Scientist: The target is a DUF7660 family protein from Flavobacterium, possibly just one domain of it: MENELYNKQITSREDFVEFLKLLHKYYTSKPEDWENKTLESFLKALSDYAEDIPECYKNTKQYRSPDTADWQVFGDMLRGAIVYE

The starting nanobody, numbered sequentially along its chain, is: QVQLVESGGGLVQAGDSLTLSCAASGRTISDYRMGWFRQHPGKEREFVASISWKKRRTYYADSVKGRFTISRDDVKNMVYLQMNSLKPEDTAVYYCAAGPVNRPAYYPENYLYWGQGTQVTVSS

The predicted pose of the binder on its target:
């Protein structure tokens, strides 16, 4: 994956701000990659993915606890909502 | 640790139908987005179809939309690609792939496990 969005480590508020800018840039440059193109569908996907993220972490062998609030978990939820069902 | 084995390829004539199967072992596919890719001679692998893990949402390349149907049977640990109205340009090696649900379906690099492929040849 060449997309900087998916490779970004998010360990601070400053990193999260940069991540949000990358997220916006991704939508404007490659809207076809977004399965959830409306605010409504994105918010629905965000809530559904946040509910399922413990299983998703396990399936991708990520050893992060989704129940510890941190910038990476929030970023992961936003990234997942791009395409989550 | 998912192993994928494709079957059902072969030589057919334009206009024919063919069903590809993908048998998974090692782990259940119920945790994965599943996809089909194909590789034409001398070209990079290209996206054909994908199916999501829970709601079974399907996505197709424009070149196959309306002609191909992806499905999955998580109890049997199988994925299928029904190919109708086959054309000579569908000639390729077809690959089954499994990947995470949190990445776009269109890109081969987003998939974690791959089969060895099955040849489909469509003659005019």
């Amino acid at each position: 994956m060449e997309n900087e969005l998916y490779n970004k480590q998010i360990t601070s508020r400053e990193d999260f701000v940069e991540f949000l800018k990358l997220l916006h840039k991704y939508y404007t440059s490659k809207p076809e990659d977004w399965e959830n193109k409306t605010l409504e569908s994105f918010l629905k996907a965000l809530s559904d993915y946040a509910e399922d993220i413990p299983e998703c972490y396990k399936n991708t062998k990520q050893y992060r606890s989704p129940d510890t609030a941190d910038w990476q978990v929030f970023g992961d939820m936003l990234r997942g909502a791009i395409v989550y069902e | 640790q998912v192993q994928l084995v494709e079957s059902g390829g072969g030589l057919v004539q334009a206009g024919d139908s063919l069903t590809l199967s993908c048998a998974a072992s090692g782990r259940t596919i119920s945790d994965y987005r599943m996809g089909w890719f194909r590789q034409h001679p001398g070209k990079e692998r290209e996206f054909v179809a994908s199916i999501s893990w829970k709601k079974r949402r399907t996505y197709y390349a424009d070149s196959v939309k309306g002609r191909f149907t992806i499905s999955r049977d998580d109890v049997k640990n199988m994925v299928y690609l029904q190919m109708n109205s086959l054309k000579p340009e569908d000639t390729a090696v077809y690959y089954c792939a499994a990947g995470p649900v949190n990445r776009p379906a269109y890109y081969p690099e987003n998939y974690l496990y791959w089969g060895q492929g099955t040849q489909v040849t469509v003659s005019s």

Colleague: Every structure and outcome here is a model's computed view of the interface, not a laboratory measurement.

Scientist: If you try P104Y in the binder's CDR3, what do you anticipate for binding?

Colleague: A predicted decline. The proline rests against target Y6 and V83, whereas the tyrosine variant cannot be placed on the target with confidence. A compact, rigid residue may suit this spot better than a large ring.

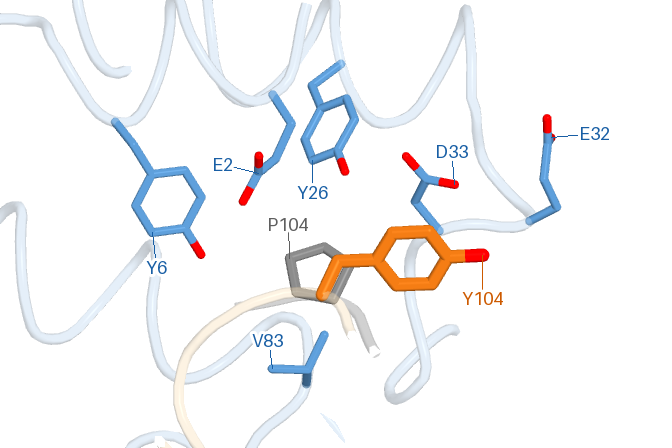
P104Y near target Y6, D33 and V83, with the old side chain gray, the new one orange and target residues blue. Each close-up shows one of several predicted models, with close polar atoms joined by dashes; a bond that most other predictions lack is treated as absent in the text.

Scientist: Does Y107A leave the predicted affinity intact?

Colleague: No, it drops. This CDR3 tyrosine hydrogen-bonds to target K30 and D33 and lies against D33. Alanine has neither the reach nor the hydroxyl, and keeps no stable contact. Binder D31 also loses target N59, and binder W53 loses target E55.

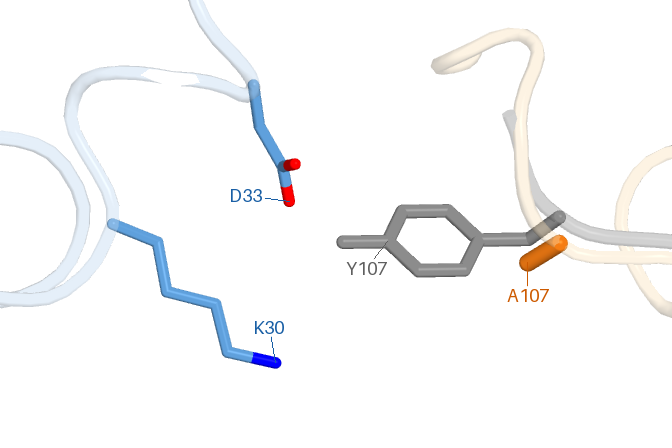
Y107A beside target K30 and D33.

Scientist: Any binding benefit from W53Y, in CDR2?

Colleague: No predicted benefit, and no harm. Tryptophan spans target E55, C56, Y84 and E85, while tyrosine keeps only Y84, still hydrogen-bonded. Binder K54 trades its salt bridge to target D52 for contact with E85. The tryptophan's full footprint seems dispensable here, so the template stays.

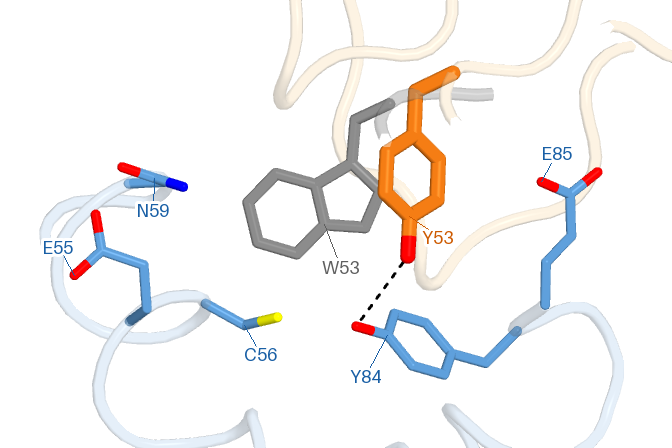
W53Y with target E55, C56, Y84 and E85.

Scientist: Weaker or stronger: the binder with R57H?

Colleague: Neither, in the prediction. Both side chains at this CDR2 position lean on target E85. Arginine makes no salt bridge in this template, which may be why its charge isn't missed.

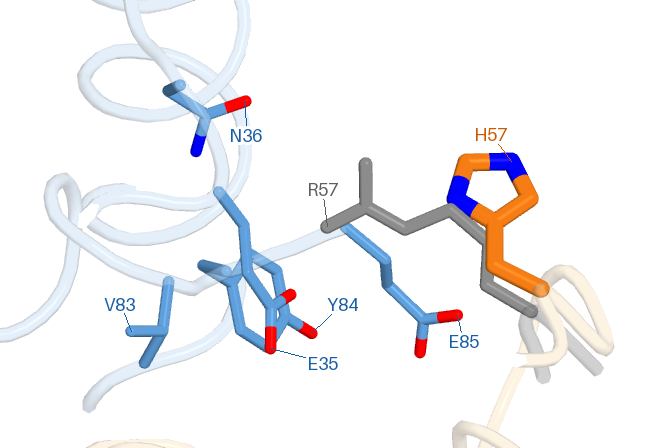
R57H near target E35 and E85.

Scientist: Could you check whether R33Q with S52G gives the target a stronger partner than the template?

Colleague: No, a weaker one is predicted. In CDR1, glutamine gives up arginine's salt bridge to target E35. In CDR2, glycine loses serine's hydrogen bond to target E85 and only grazes it. Binder Y106 gains a bond to E35, apparently not enough. Either mutation could be responsible.

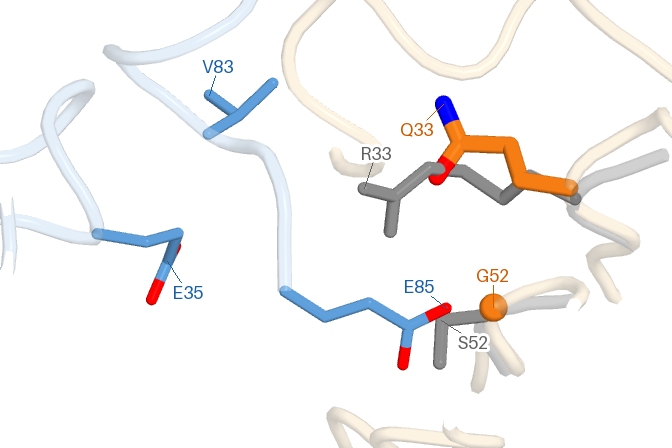
R33Q and S52G with target E35, V83 and E85.

Scientist: How does binding shift if the binder takes on N102W?

Colleague: It is predicted to strengthen. The CDR3 asparagine touches only target Y49, with a hydrogen bond. Tryptophan gives up that bond but lies across Y49, C56 and T60. Covering this helical surface with a broad ring is plausibly worth more than the polar link. This variant becomes the template.

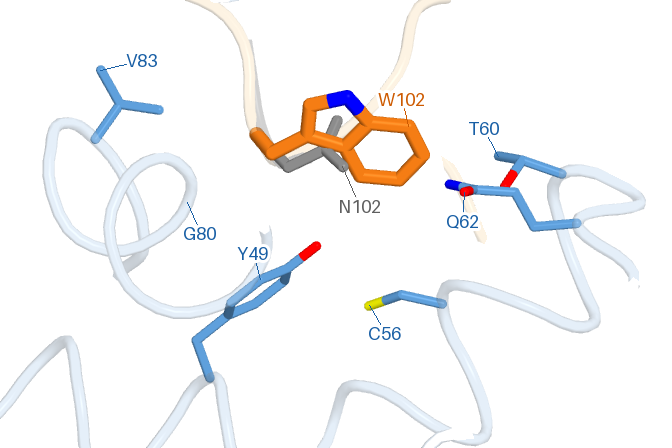
N102W among target Y49, C56, T60 and G80.

Scientist: What do you anticipate from R27T together with E109I?

Colleague: Essentially no change in predicted binding. R27 in CDR1 hydrogen-bonds to the backbone of target N59, and E109 in CDR3 to that of target M1. Threonine finds no lasting partner, and isoleucine just brushes target E2. Those bonds may count for little, or a gained bond from binder Y107 to target K30 may compensate.

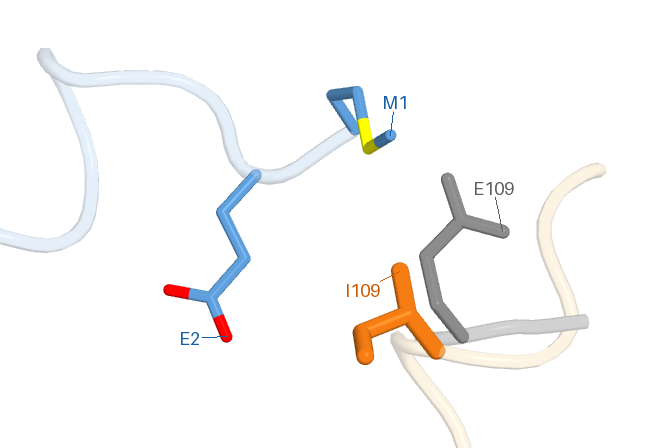
E109I beside target M1 and E2.

Scientist: Does R27N alone leave affinity intact?

Colleague: Yes, predicted affinity is intact. Asparagine also drops the bond to target N59, while binder Q1 picks up one to target K61. That suggests the arginine is dispensable, though the template keeps it.

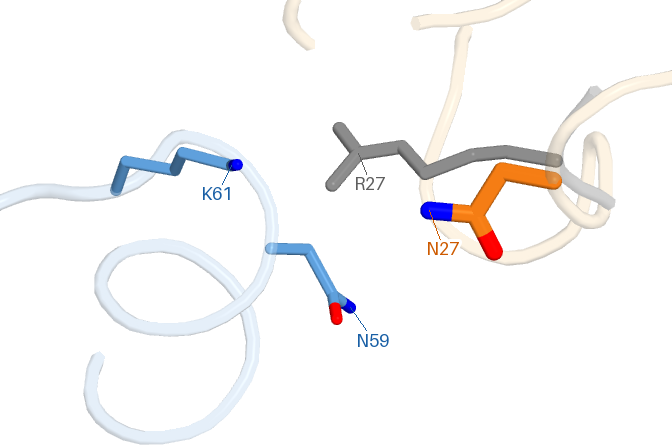
R27N near target N59 and K61.

Scientist: Any binding benefit from S52I with W53F?

Colleague: None. The pair is a large predicted liability. Serine hydrogen-bonds to target E85, and tryptophan contacts target E55, Y84 and E85. With both replaced, the model finds no reliable binding arrangement. Isoleucine may crowd the glutamate while offering no hydrogen bond, but I can't separate its effect from the phenylalanine's.

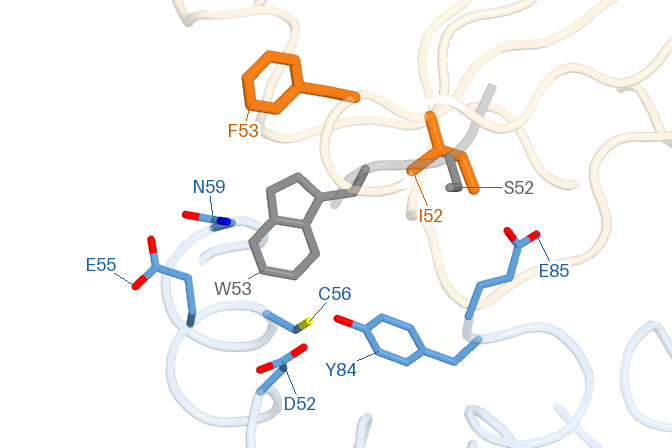
S52I and W53F with target E55, C56, Y84 and E85.

Scientist: Weaker or stronger: Y59H with E109H?

Colleague: Stronger, as modelled. In CDR2, H59 preserves the tyrosine's hydrogen bond and contact with target E35. H109 trades the backbone bond to target M1 for a bond to E2 and contact with N3. Binder P104, Y107 and N110 also engage E2, though some contacts elsewhere go. Removing a negative charge near E2 is a plausible cause, but neither mutation is isolated. Both enter the template.

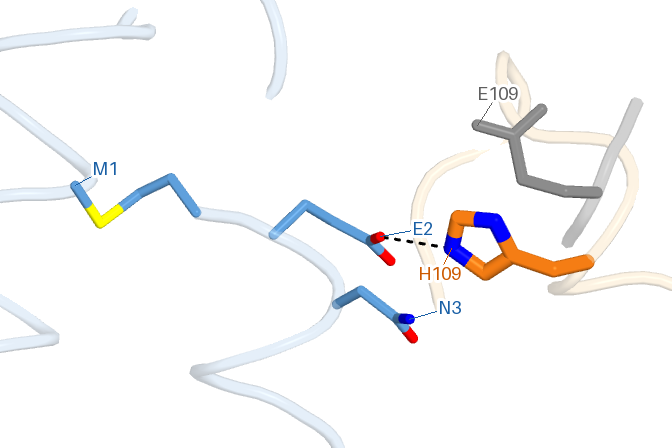
E109H with target M1, E2 and N3.

Scientist: Does S52R give the target a stronger partner?

Colleague: No, a weaker one, by prediction. Arginine might seem a match for target E85, but it merely lies against it, without serine's hydrogen bond. The backbone bonds from binder W53, K54 and K55 to E85 disappear too. I infer that this loop needs a small polar residue to cradle the target's last residue.

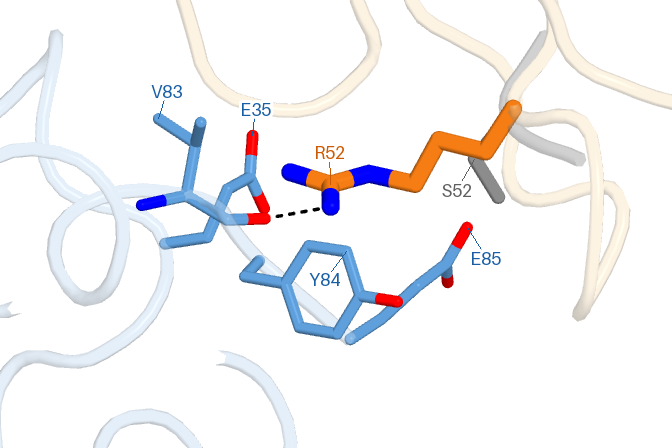
S52R near target E35, Y84 and E85.

Scientist: How does binding shift with V101I and W102K, both in CDR3?

Colleague: It is expected to weaken. Valine touches target Y84, and isoleucine doesn't hold that contact. Tryptophan covers target Y49, C56, T60 and G80, while lysine retains only Y49. A thin, charged chain seems a poor substitute for the ring, although both mutations may contribute.

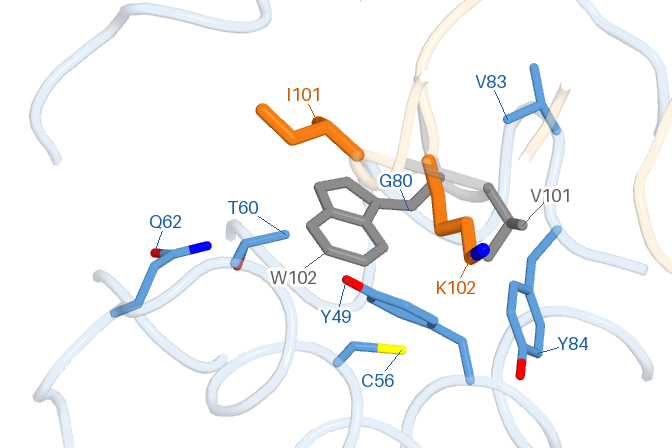
V101I and W102K with target Y49, C56, T60, G80 and Y84.

Scientist: If you try P104D, what do you anticipate?

Colleague: A large predicted decline. Proline now sits against target E2 and Y6, whereas aspartate leaves both and scarcely reaches target V83. Binder W102 also loses target G80. Proline's shape is probably missed again, and a negative charge near target E2 and D33 may deepen the cost.

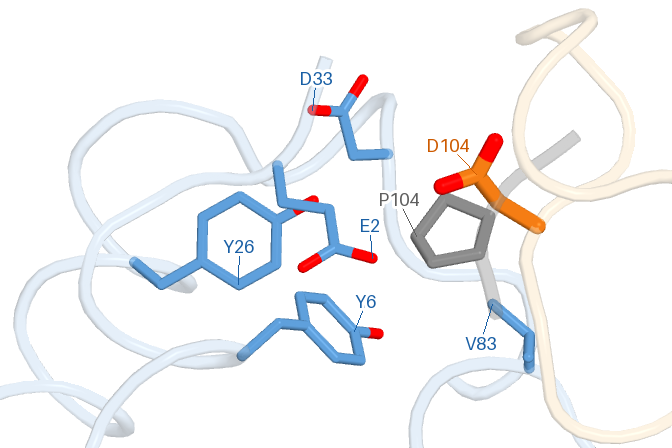
P104D among target E2, Y6, D33 and V83.

Scientist: Does K54Y, in CDR2, leave affinity intact?

Colleague: Yes, the computed affinity holds. Lysine and tyrosine both touch target E85 and hydrogen-bond to it through their own backbone, which likely explains why the side chain matters little. The template is unchanged.

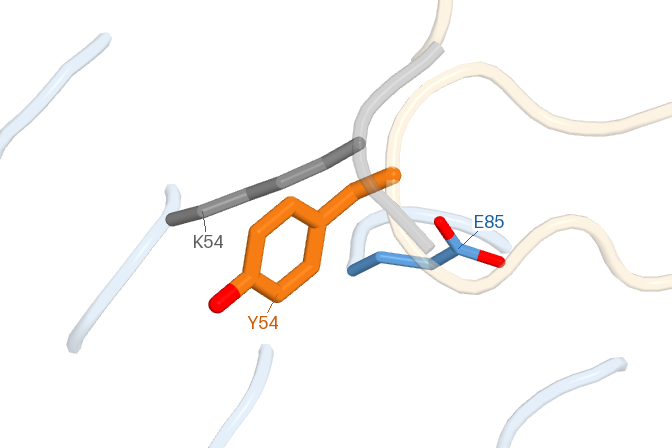
K54Y beside target E85.

Scientist: Any binding benefit from K55E, next door?

Colleague: Yes, a predicted benefit. Glutamate keeps lysine's backbone bond and contact with target E85, yet brings like charges together, so its own contacts don't explain the gain. Indirect changes might: binder W53 regains target Y84 and bonds to E85 through its side chain instead of its backbone, and binder Y106 bonds to the backbone of target E32. The mutation joins the template.

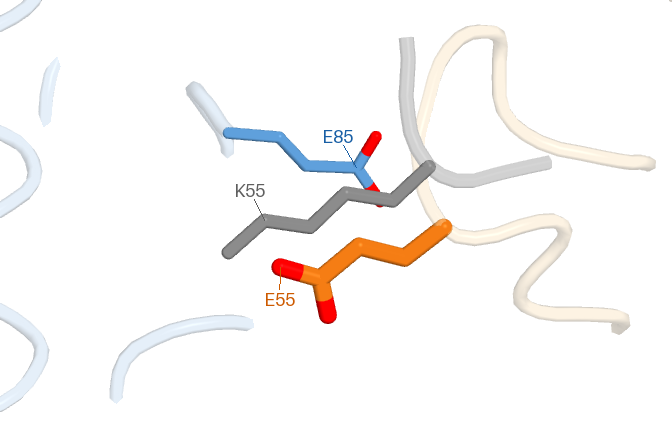
K55E beside target E85.

Scientist: Weaker or stronger: the binder with P104M?

Colleague: Weaker, the model predicts. Methionine keeps proline's contacts with target E2 and Y6 and exchanges V83 for Y26 and I82. Reaching further evidently isn't enough. Since aromatic, acidic and flexible nonpolar replacements all fare worse, proline may matter for holding CDR3 in shape.

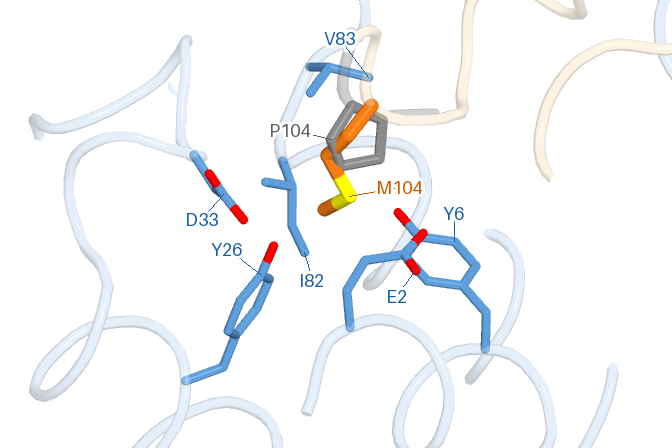
P104M with target E2, Y6, Y26, I82 and V83.

Scientist: Could you check whether V101M with H109L makes a stronger partner?

Colleague: No, a far weaker one in the prediction. Methionine keeps valine's contact with target Y84 and adds E85. Leucine, however, loses histidine's hold on target E2 and N3, and binder R103, P104 and N110 let go of E2 as well. That collapse points toward H109L, though V101M isn't cleared.

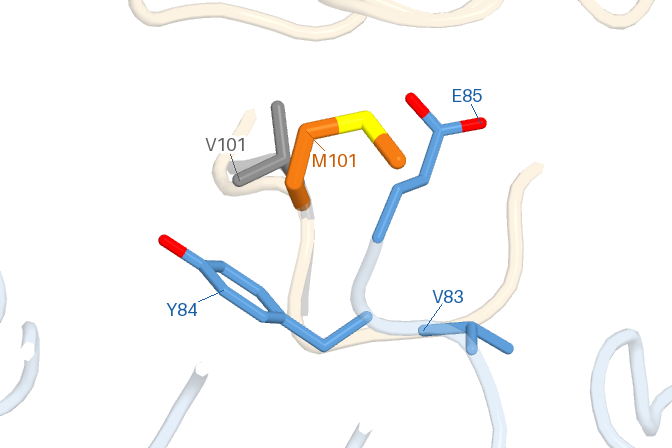
V101M near target V83, Y84 and E85.

Scientist: How does binding shift with R57N and Y107F?

Colleague: It is predicted to weaken sharply. In this template R57 forms salt bridges with target E35 and E85, and asparagine keeps only a hydrogen bond and contact with E85. Phenylalanine still rests on target E2 and D33 but lacks the hydroxyl that bonds to D33. Binder W53 and K54 also lose bonds to E85. These acidic residues probably need their polar partners, but the blame can't be divided.

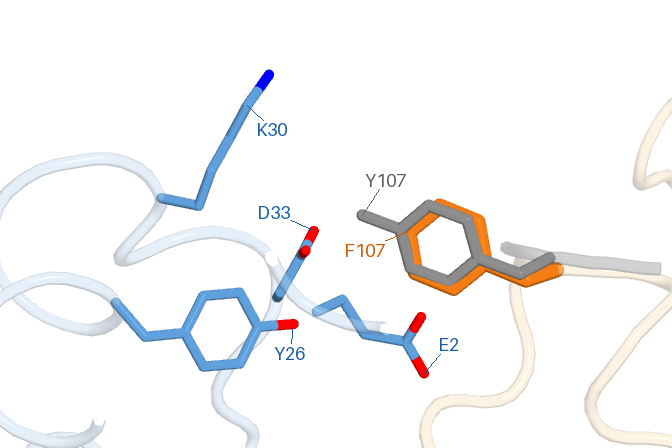
Y107F with target E2, K30 and D33.

Scientist: What do you anticipate from P100L with Y106F, in CDR3?

Colleague: A predicted improvement. Proline has no stable contact here, and leucine only skims target T60. Phenylalanine stays against target D33 but loses tyrosine's bond to the E32 backbone. Binder Y107 gains a bond to target K30, while binder R103 loses its salt bridge to target E2. The contacts don't clearly explain the gain or credit either mutation. Both are carried forward.

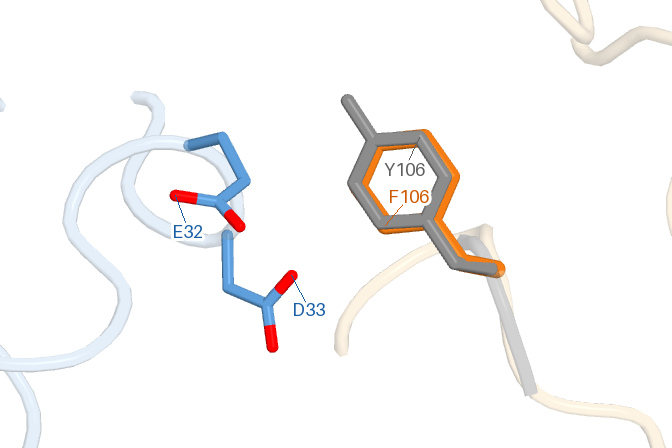
Y106F beside target E32 and D33.

Scientist: Which design is best overall?

Colleague: That last variant, carrying K55E, Y59H, P100L, N102W, Y106F and E109H. It is predicted to bind far better than the start, with a confidently modelled interface. Its sequence is: QVQLVESGGGLVQAGDSLTLSCAASGRTISDYRMGWFRQHPGKEREFVASISWKERRTHYADSVKGRFTISRDDVKNMVYLQMNSLKPEDTAVYYCAAGLVWRPAFYPHNYLYWGQGTQVTVSS

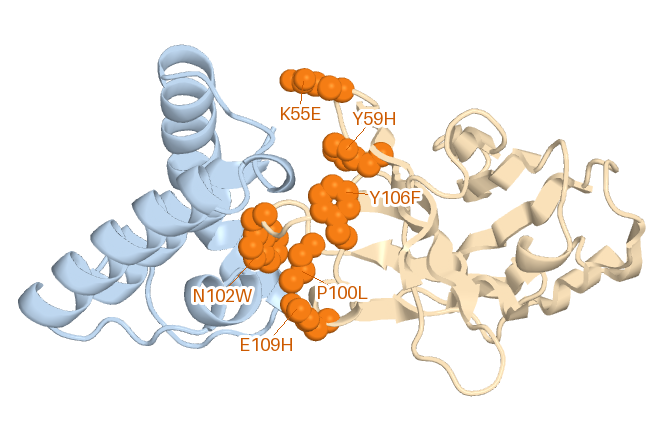
The whole final complex, with the target pale blue, the binder pale orange and the side chains that differ from the start as orange spheres.

Scientist: So what does this target want from a binder?

Colleague: The predictions favor a CDR2 that wraps target E85, using a small hydrogen-bonding serine at 52, an aromatic at 53 that also meets target Y84, and the backbone of 54 and 55. Position 54 tolerates tyrosine, and 55 prefers glutamate to lysine. Binder R57 and H59 supply a salt bridge and a hydrogen bond to target E35.

In CDR3, they favor valine at 101 against target Y84, a broad tryptophan at 102 over Y49, C56 and T60, and proline at 104 against E2 and Y6. Tyrosine at 107 offers a ring and hydroxyl to target K30 and D33, with F106 alongside, while polar H109 and N110 hold target E2. The support for 57, 59, 101, 106 and 109 comes largely from paired mutations, so it is less certain.

They disfavor bulk at 52, replacing P104, shrinking 102 or 107, and stripping the polar partners from target E2, D33 and E35. Although the target's surface is acidic, adding positive charge is no dependable route to better predicted binding: the side chain has to fit and preserve the hydrogen bonds around it.